Designing an antibody Fv against an ArnR1-like winged helix-turn-helix protein

The target was an ArnR1-like winged helix-turn-helix domain-containing protein from Thermoproteota: MDGMPSRRRSRARIVYEILSTLSREGSMPPTRLSYVARMPYDRFAPLLEQLAEKGLVEMYEENGRRRVRITREGLKALRELSAALQVLQKLGLDEY

The starting Fv, with heavy (H:) and light (L:) chain residues numbered sequentially, was: VH: QVQLQESGPGLVKPSQTLSLTCSFSGFLSPLRNMSVGWIRQPSGKGLEWLAYIDLYDDENYNPSLKSRLTISKDTSKNQVSLKITSVTAADTAVYFCARIILGFFFYWGQGTLVTVSS VL: DIQMTQSTSSLSASVGDRVTITCRASQRVDNYLAWYQQKPGKAVKLLIYYVSILKSGVPSRFSGSGSGTDYTLTISSLQQEDFATYFCQQGYTNPFTFGQGTKLEIK

Co-folded model of the target and the binder:
Amino acid sequence: MDGMPSRRRSRARIVYEILSTLSREGSMPPTRLSYVARMPYDRFAPLLEQLAEKGLVEMYEENGRRRVRITREGLKALRELSAALQVLQKLGLDEY
Amino acid sequence: QVQLQESGPGLVKPSQTLSLTCSFSGFLSPLRNMSVGWIRQPSGKGLEWLAYIDLYDDENYNPSLKSRLTISKDTSKNQVSLKITSVTAADTAVYFCARIILGFFFYWGQGTLVTVSS
Amino acid sequence: DIQMTQSTSSLSASVGDRVTITCRASQRVDNYLAWYQQKPGKAVKLLIYYVSILKSGVPSRFSGSGSGTDYTLTISSLQQEDFATYFCQQGYTNPFTFGQGTKLEIK
Repeated sequence: MDGMPSRRRSRARIVYEILSTLSREGSMPPTRLSYVARMPYDRFAPLLEQLAEKGLVEMYEENGRRRVRITREGLKALRELSAALQVLQKLGLDEY
Repeated sequence: QVQLQESGPGLVKPSQTLSLTCSFSGFLSPLRNMSVGWIRQPSGKGLEWLAYIDLYDDENYNPSLKSRLTISKDTSKNQVSLKITSVTAADTAVYFCARIILGFFFYWGQGTLVTVSS
Repeated sequence: DIQMTQSTSSLSASVGDRVTITCRASQRVDNYLAWYQQKPGKAVKLLIYYVSILKSGVPSRFSGSGSGTDYTLTISSLQQEDFATYFCQQGYTNPFTFGQGTKLEIK
């Protein structure tokens, strides 16, 4: 286990980190959110598109700037995802 | 498969109110979590954005038409409506509804033709 | 209002050609720029948003570029199904506005 470099996060972990960050921050620019995802924006954009299509996040304008925020459905999904990830961790099924 | 479907009167007389509805099916999110807009296209012409209503029910209108437009969302019927008052021949167009994702029109209906004629 | 100008209203090309369609904004749009495809009797399709991001499911022969006020849509190898009308659109500020369209026709 030691000697393995930092592992790729699962897609579930990445989505959890995105939604969790938006829940804490309220909103942020999409370019800053791509840094949370640790992806170049062109790889991040399809994921953001999927989250928005599922109604978990939305983009809006504030002071002439575009920002992403979590929706009511996104907060529900975050709670469910947090619980699921905790179960996997307790069962020793977490992965990198 | 996702679908938006416009419904309108086909023919409207000048000075009357044009009423349009947009219905949604196949989307993963309910209408209350959608931003929805209306766009029109006169025959052989370009596209003109009219209005949108966001997931917080904030209404946004094209300033050139704002005094004549009303957009509304009825989540119980899964419908968005647009009304245009005091129509003239200049309002003859194909009317589209579209779902807005990330500030752009990701999904469009097939359009409904409205003709304003005596 | 931000005026979007597509200087070419009609463009003739053959299958296999590389085609470039241009769009100019009357002021900066901070990359809130999209491209749409319209065919008769079909729903309008979003191809590219935020200048260069392909919408999921759009063929990779479509690409977008530009900044500031000048933007382009490129089709690298034209296919039979690509003959359509193409519109640019700014989503930066109200009112959202479209270019007047460029009709791509078979030569």

All structures and binding effects described here were computed, and none was measured.

1. Arginine in place of H:Leu55 (CDR-H2), with aspartate in place of L:Tyr32 (CDR-L1), was predicted to impair binding. Neither the starting design nor this variant could be placed reliably on the target, so contacts offered no explanation. The starting design remained the parent, the best design so far.

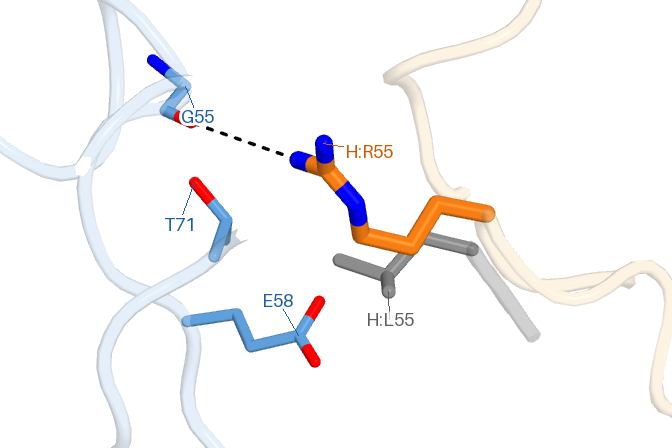
Arginine in place of H:Leu55, with the old side chain gray, the new one orange, and target Gly55, Glu58 and Thr71 blue. Only one of the repeated predictions is pictured each time, with dashes for its possible hydrogen bonds; the text goes by what most predictions agree on, which may be fewer bonds.

2. Glutamate in place of H:Asp58 (CDR-H2) and tyrosine in place of H:Phe106 (CDR-H3) were together predicted to improve binding. A well-defined complex emerged, in which H:Glu58 formed a salt bridge with target Arg69 and H:Tyr106 lay against target Glu49. Glutamate's extra methylene may have helped it reach the arginine, although neither mutation was tested alone. Both were kept.

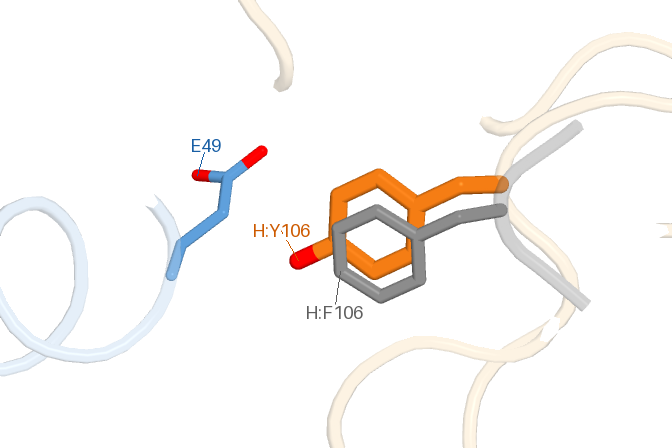
Tyrosine in place of H:Phe106, beside target Glu49.

3. This round put aspartate in place of H:Glu58 and asparagine in place of L:Thr93 (CDR-L3), and was predicted to impair binding severely. In the parent, these positions supplied the salt bridge to target Arg69 and a hydrogen bond to target Glu61. The variant had no dependable placement, leaving the cause unresolved, and was discarded.

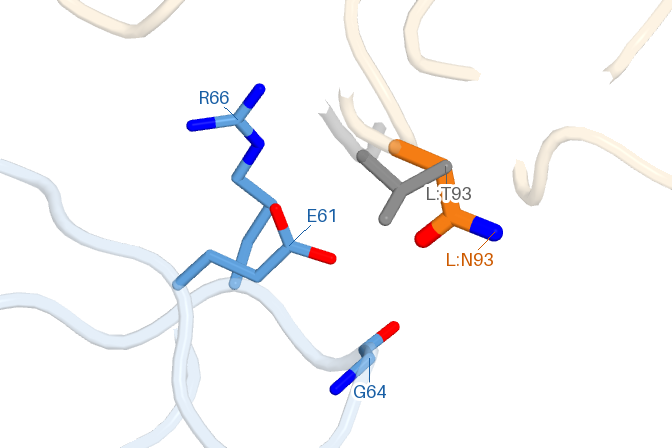
Asparagine in place of L:Thr93, with target Glu61, Gly64 and Arg66.

4. With phenylalanine in place of H:Tyr56 (CDR-H2) and methionine in place of H:Gly103 (CDR-H3), binding was predicted to improve. H:Phe56 gave up tyrosine's hydrogen bond to the target Ile70 backbone, but packed against target Glu58 and Thr71 as well as Arg69. Where glycine had made no lasting contact, H:Met103 reached target Met59 and Arg66. Broader packing at either site plausibly explained the gain, and the variant became the parent.

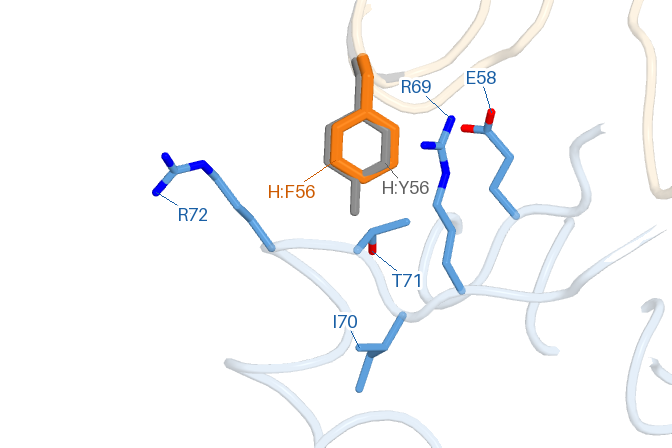
Phenylalanine in place of H:Tyr56, with target Glu58, Arg69, Ile70 and Thr71.

5. Asparagine in place of H:Tyr107 (CDR-H3), with valine in place of L:Thr93, left predicted binding about the same. H:Asn107 lost the hydrogen bond to target Glu53, while L:Val93 exchanged the one to target Glu61 for packing against Gly64. Neither bond appeared indispensable in this setting. The parent was retained.

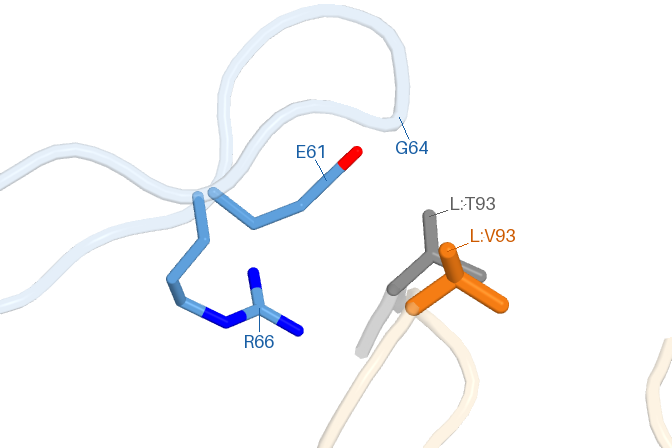
Valine in place of L:Thr93, with target Glu61, Gly64 and Arg66.

6. Serine in place of H:Asn33 (CDR-H1) and lysine in place of H:Leu55 were predicted to impair binding. Like asparagine, H:Ser33 only grazed target Gly55 and Glu73. H:Leu55 had packed against target Gly55 and Glu58 and hydrogen-bonded to the latter through its backbone. Lysine lost that bond, instead bonding to the backbone of target Ala52 and Val57 and resting against Glu58 and Thr71. Accommodating a long cationic side chain may have displaced the loop. Neither mutation was kept.

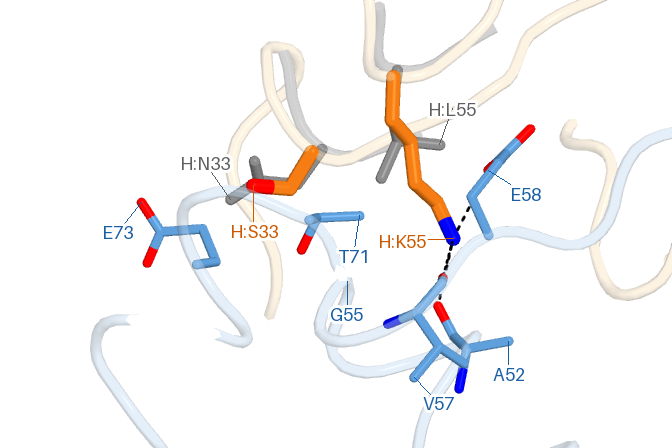
Lysine in place of H:Leu55 and serine in place of H:Asn33, with target Ala52, Gly55, Val57, Glu58 and Glu73.

7. For isoleucine in place of H:Leu55 and histidine in place of H:Phe56, the prediction was essentially unchanged binding. Isoleucine preserved the backbone hydrogen bond to target Glu58. Histidine packed less widely than phenylalanine but hydrogen-bonded to target Arg69, perhaps offsetting losses elsewhere, which included the H:Glu58 salt bridge and the L:Thr93 hydrogen bond. The parent stayed.

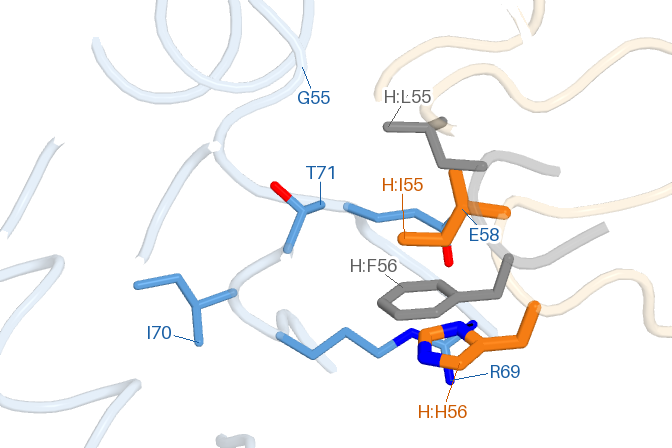
Isoleucine in place of H:Leu55 and histidine in place of H:Phe56, with target Glu58, Arg69 and Thr71.

8. This round combined serine in place of H:Phe56, aspartate in place of H:Glu58, phenylalanine in place of L:Tyr49 (framework) and lysine in place of L:Tyr92 (CDR-L3). Predicted binding hardly moved. H:Ser56 traded ring packing for a hydrogen bond to target Glu58, and H:Asp58 scarcely reached target Arg69. L:Phe49 still lay against target Glu49 without hydrogen-bonding, and L:Lys92 kept the backbone bond to target Arg66. The H:Glu58 salt bridge thus seemed dispensable in this combination, which was not carried forward.

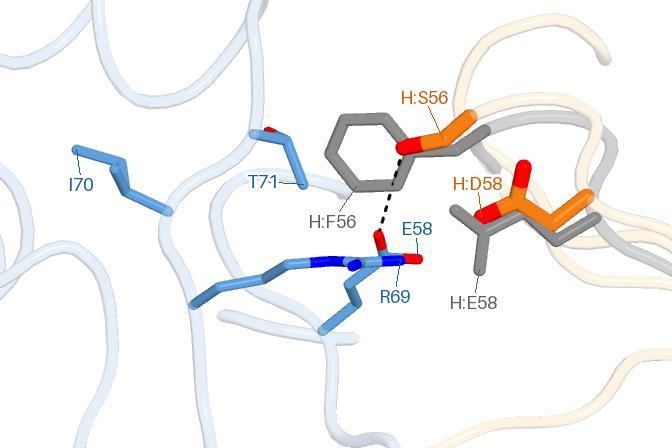
Serine in place of H:Phe56 and aspartate in place of H:Glu58, with target Glu58, Arg69 and Thr71.

9. Serine in place of H:Leu28 and valine in place of H:Ser29, both in CDR-H1, were predicted to improve binding. Neither residue at H:28 engaged the target consistently. H:Val29 replaced a hydrogen bond to the target Glu53 backbone with packing against target Lys54, while H:Leu55 lost touch with target Gly55. Lysine's aliphatic stem may have suited valine, though an effect of H:Ser28 on loop shape was also possible. Both mutations entered the parent.

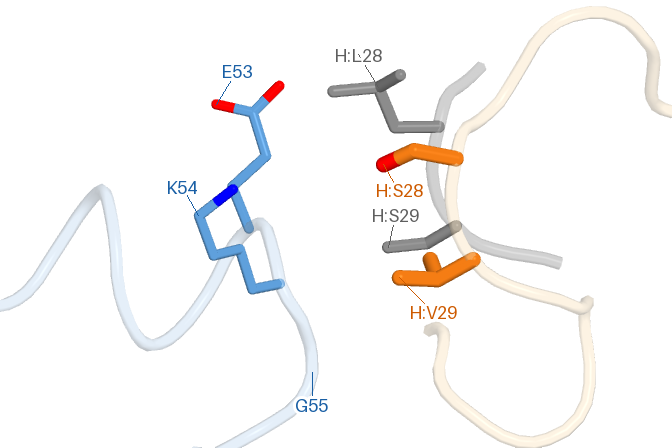
Valine in place of H:Ser29 and serine in place of H:Leu28, with target Glu53, Lys54 and Gly55.

10. Within CDR-H3, phenylalanine in place of both H:Leu102 and H:Tyr106 was predicted to impair binding greatly. Leucine had nestled among target Leu48, Glu49, Ala52 and Met59, and its replacement kept all but Glu49. H:Phe106 still contacted target Glu49, but L:Tyr49 lost its hydrogen bond there. A rigid ring at H:102 may have fitted this largely hydrophobic patch poorly, and a new salt bridge from H:Arg32 to target Glu73 did not compensate. The pair was dropped.

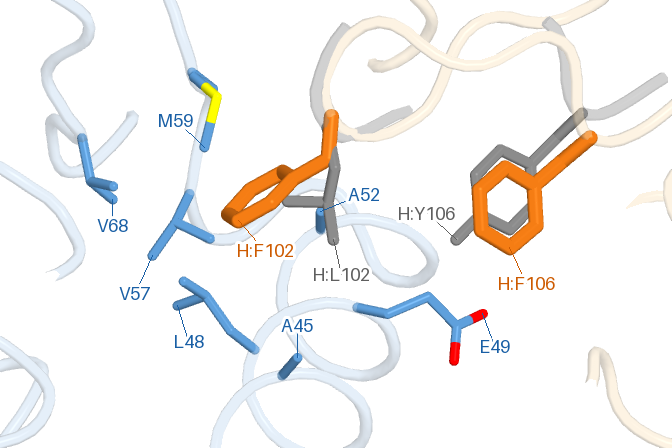
Phenylalanine in place of H:Leu102 and H:Tyr106, with target Leu48, Glu49, Ala52 and Met59.

11. Phenylalanine in place of H:Ile101 (CDR-H3), with arginine in place of L:Tyr32, was predicted to impair binding sharply. Isoleucine had rested against target Ala52 and Glu53, and tyrosine against target Met59 and Arg66. Crowding at the helix or repulsion from target Arg66 was conceivable, but the variant's position was too uncertain to tell. The parent stood.

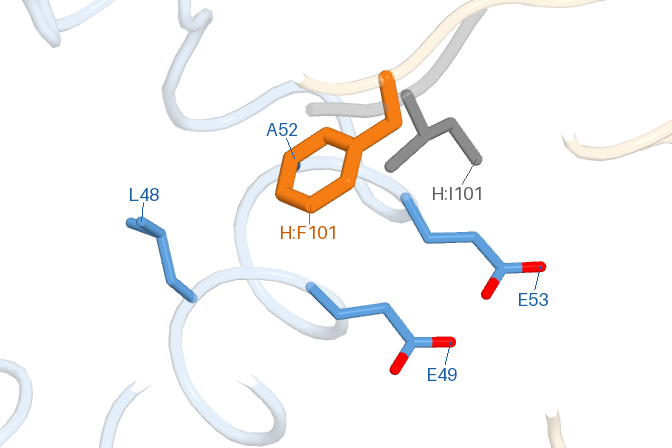
Phenylalanine in place of H:Ile101, overlaid on the parent's pose, with target Leu48, Glu49, Ala52 and Glu53.

12. In CDR-H2, phenylalanine in place of H:Tyr52 and arginine in place of H:Asp54 were predicted to impair binding severely. Position H:52 made no persistent contact either way. Aspartate had formed a salt bridge with target Arg69 while sitting near the like-charged target Glu58. Arginine reversed this, pairing with the glutamate but approaching Arg69. Despite some new contacts, the H:Leu55 backbone bond and H:Phe56 packing to target Glu58 disappeared, suggesting that the larger side chain disturbed its neighbours. Neither mutation was retained.

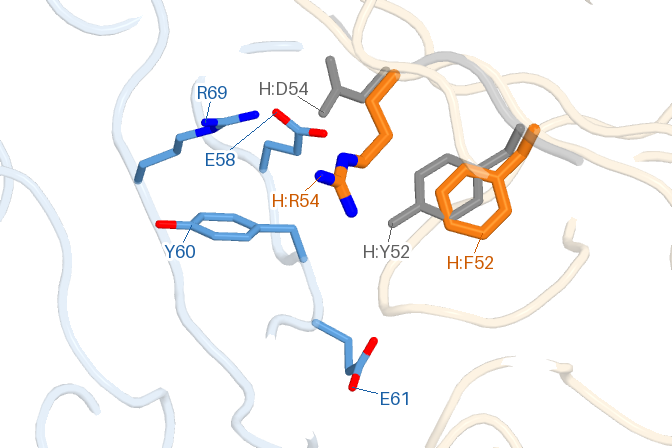
Arginine in place of H:Asp54 and phenylalanine in place of H:Tyr52, with target Glu58, Tyr60 and Arg69.

13. Pairing tryptophan in place of H:Asn33 with serine in place of H:Arg99 (CDR-H3) was predicted to impair binding greatly. Asparagine had only brushed the target, whereas arginine had packed against target Glu53 and hydrogen-bonded to its backbone. No trustworthy complex emerged, so added bulk and the loss of arginine's reach both remained possible causes. The variant was set aside.

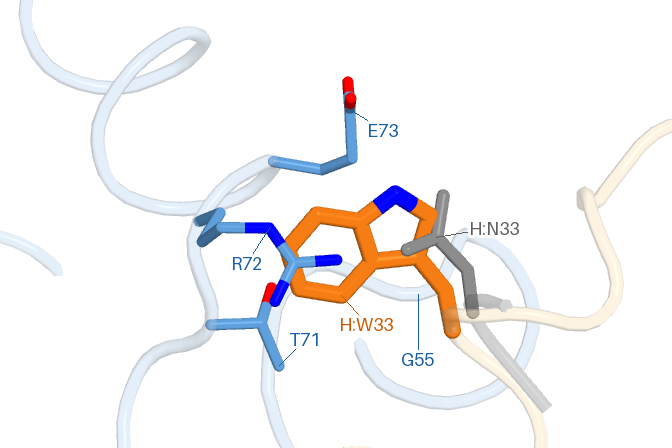
Tryptophan in place of H:Asn33, overlaid on the parent's pose, with target Gly55, Thr71, Arg72 and Glu73.

14. Asparagine in place of H:Asp54, with phenylalanine in place of H:Tyr106, was predicted to improve binding. The neutral amide surrendered the salt bridge to target Arg69 but hydrogen-bonded to target Glu58, probably relieving repulsion. H:Phe106 still lay against target Glu49, while L:Ile53 gained packing with target Ala45 and H:Ile101 lost it with target Ala52. Both mutations were kept. Since H:Phe106 was tolerated here, H:Phe102 became the likelier cause of the loss in round 10.

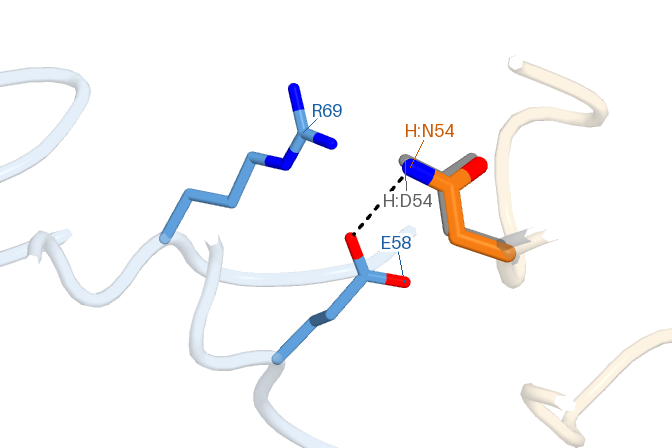
Asparagine in place of H:Asp54, with target Glu58 and Arg69.

15. With aspartate in place of H:Leu55 and glutamate in place of L:Tyr32, binding was predicted to stay about level. H:Asp55 brought a like charge near target Glu58, and H:Asn54 lost its hydrogen bond there, but the backbone bond from H:55 survived. L:Glu32 leaned on target Arg66 as tyrosine had. These preserved contacts may have explained the tolerance. The parent was unchanged.

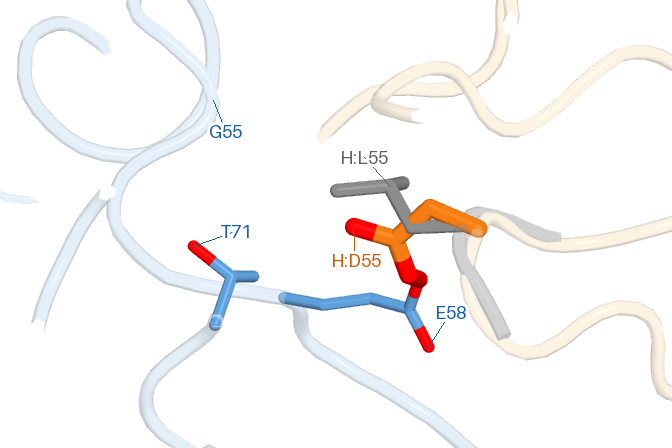
Aspartate in place of H:Leu55, with target Gly55, Glu58 and Thr71.

16. This round put glutamate in place of H:Arg32 (CDR-H1), serine in place of H:Leu55, lysine in place of H:Glu59 (CDR-H2) and asparagine in place of L:Tyr32, and was predicted to improve binding. Serine shed leucine's packing but kept the backbone bond to target Glu58 and added a side-chain hydrogen bond, while H:Asn54 lost its own. Replacing H:Arg32 removed a positive charge near target Arg72. Neither H:Glu32 nor H:Lys59 made stable contact, and L:Asn32 only skimmed target Arg66. Serine's bond and reduced repulsion were plausible contributors, though neither was isolated. All four mutations were kept.

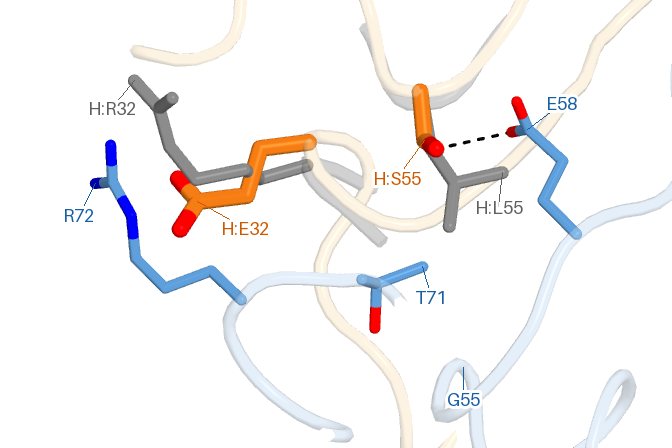
Serine in place of H:Leu55 and glutamate in place of H:Arg32, with target Gly55, Glu58, Thr71 and Arg72.

The round 16 design was the best overall, predicted to bind far better than the start through a confidently modelled interface: VH: QVQLQESGPGLVKPSQTLSLTCSFSGFSVPLENMSVGWIRQPSGKGLEWLAYINSFDEKNYNPSLKSRLTISKDTSKNQVSLKITSVTAADTAVYFCARIILMFFFYWGQGTLVTVSS VL: DIQMTQSTSSLSASVGDRVTITCRASQRVDNNLAWYQQKPGKAVKLLIYYVSILKSGVPSRFSGSGSGTDYTLTISSLQQEDFATYFCQQGYTNPFTFGQGTKLEIK

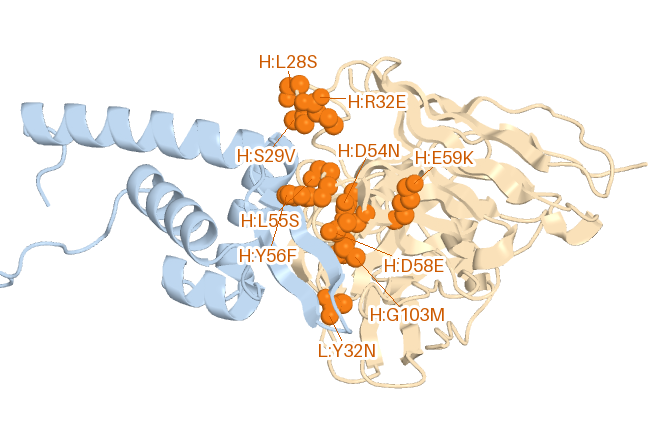
The final complex, with the target pale blue, the binder pale orange and side chains differing from the start as orange spheres.

Against the target helix spanning Leu48 to Glu53 and nearby Met59, the predictions favored aliphatic CDR-H3 side chains: H:Ile101, H:Leu102 and H:Met103. Around them, H:Arg99 bonded to the helix backbone, aromatic H:Phe106, H:Tyr107 and L:Tyr49 covered target Glu49 and Glu53, and H:Val29 met target Lys54. At target Glu58 and Arg69, they favored small neutral polar residues at H:54 and H:55, an intact backbone hydrogen bond from H:55, and phenylalanine at H:56 with glutamate at H:58, although those last positions tolerated alternatives. They disfavored long cationic side chains at H:54 or H:55, aromatic rings at H:101 or H:102, and tryptophan at H:33 combined with the loss of H:Arg99. Because every round changed several residues, each preference remained an inference.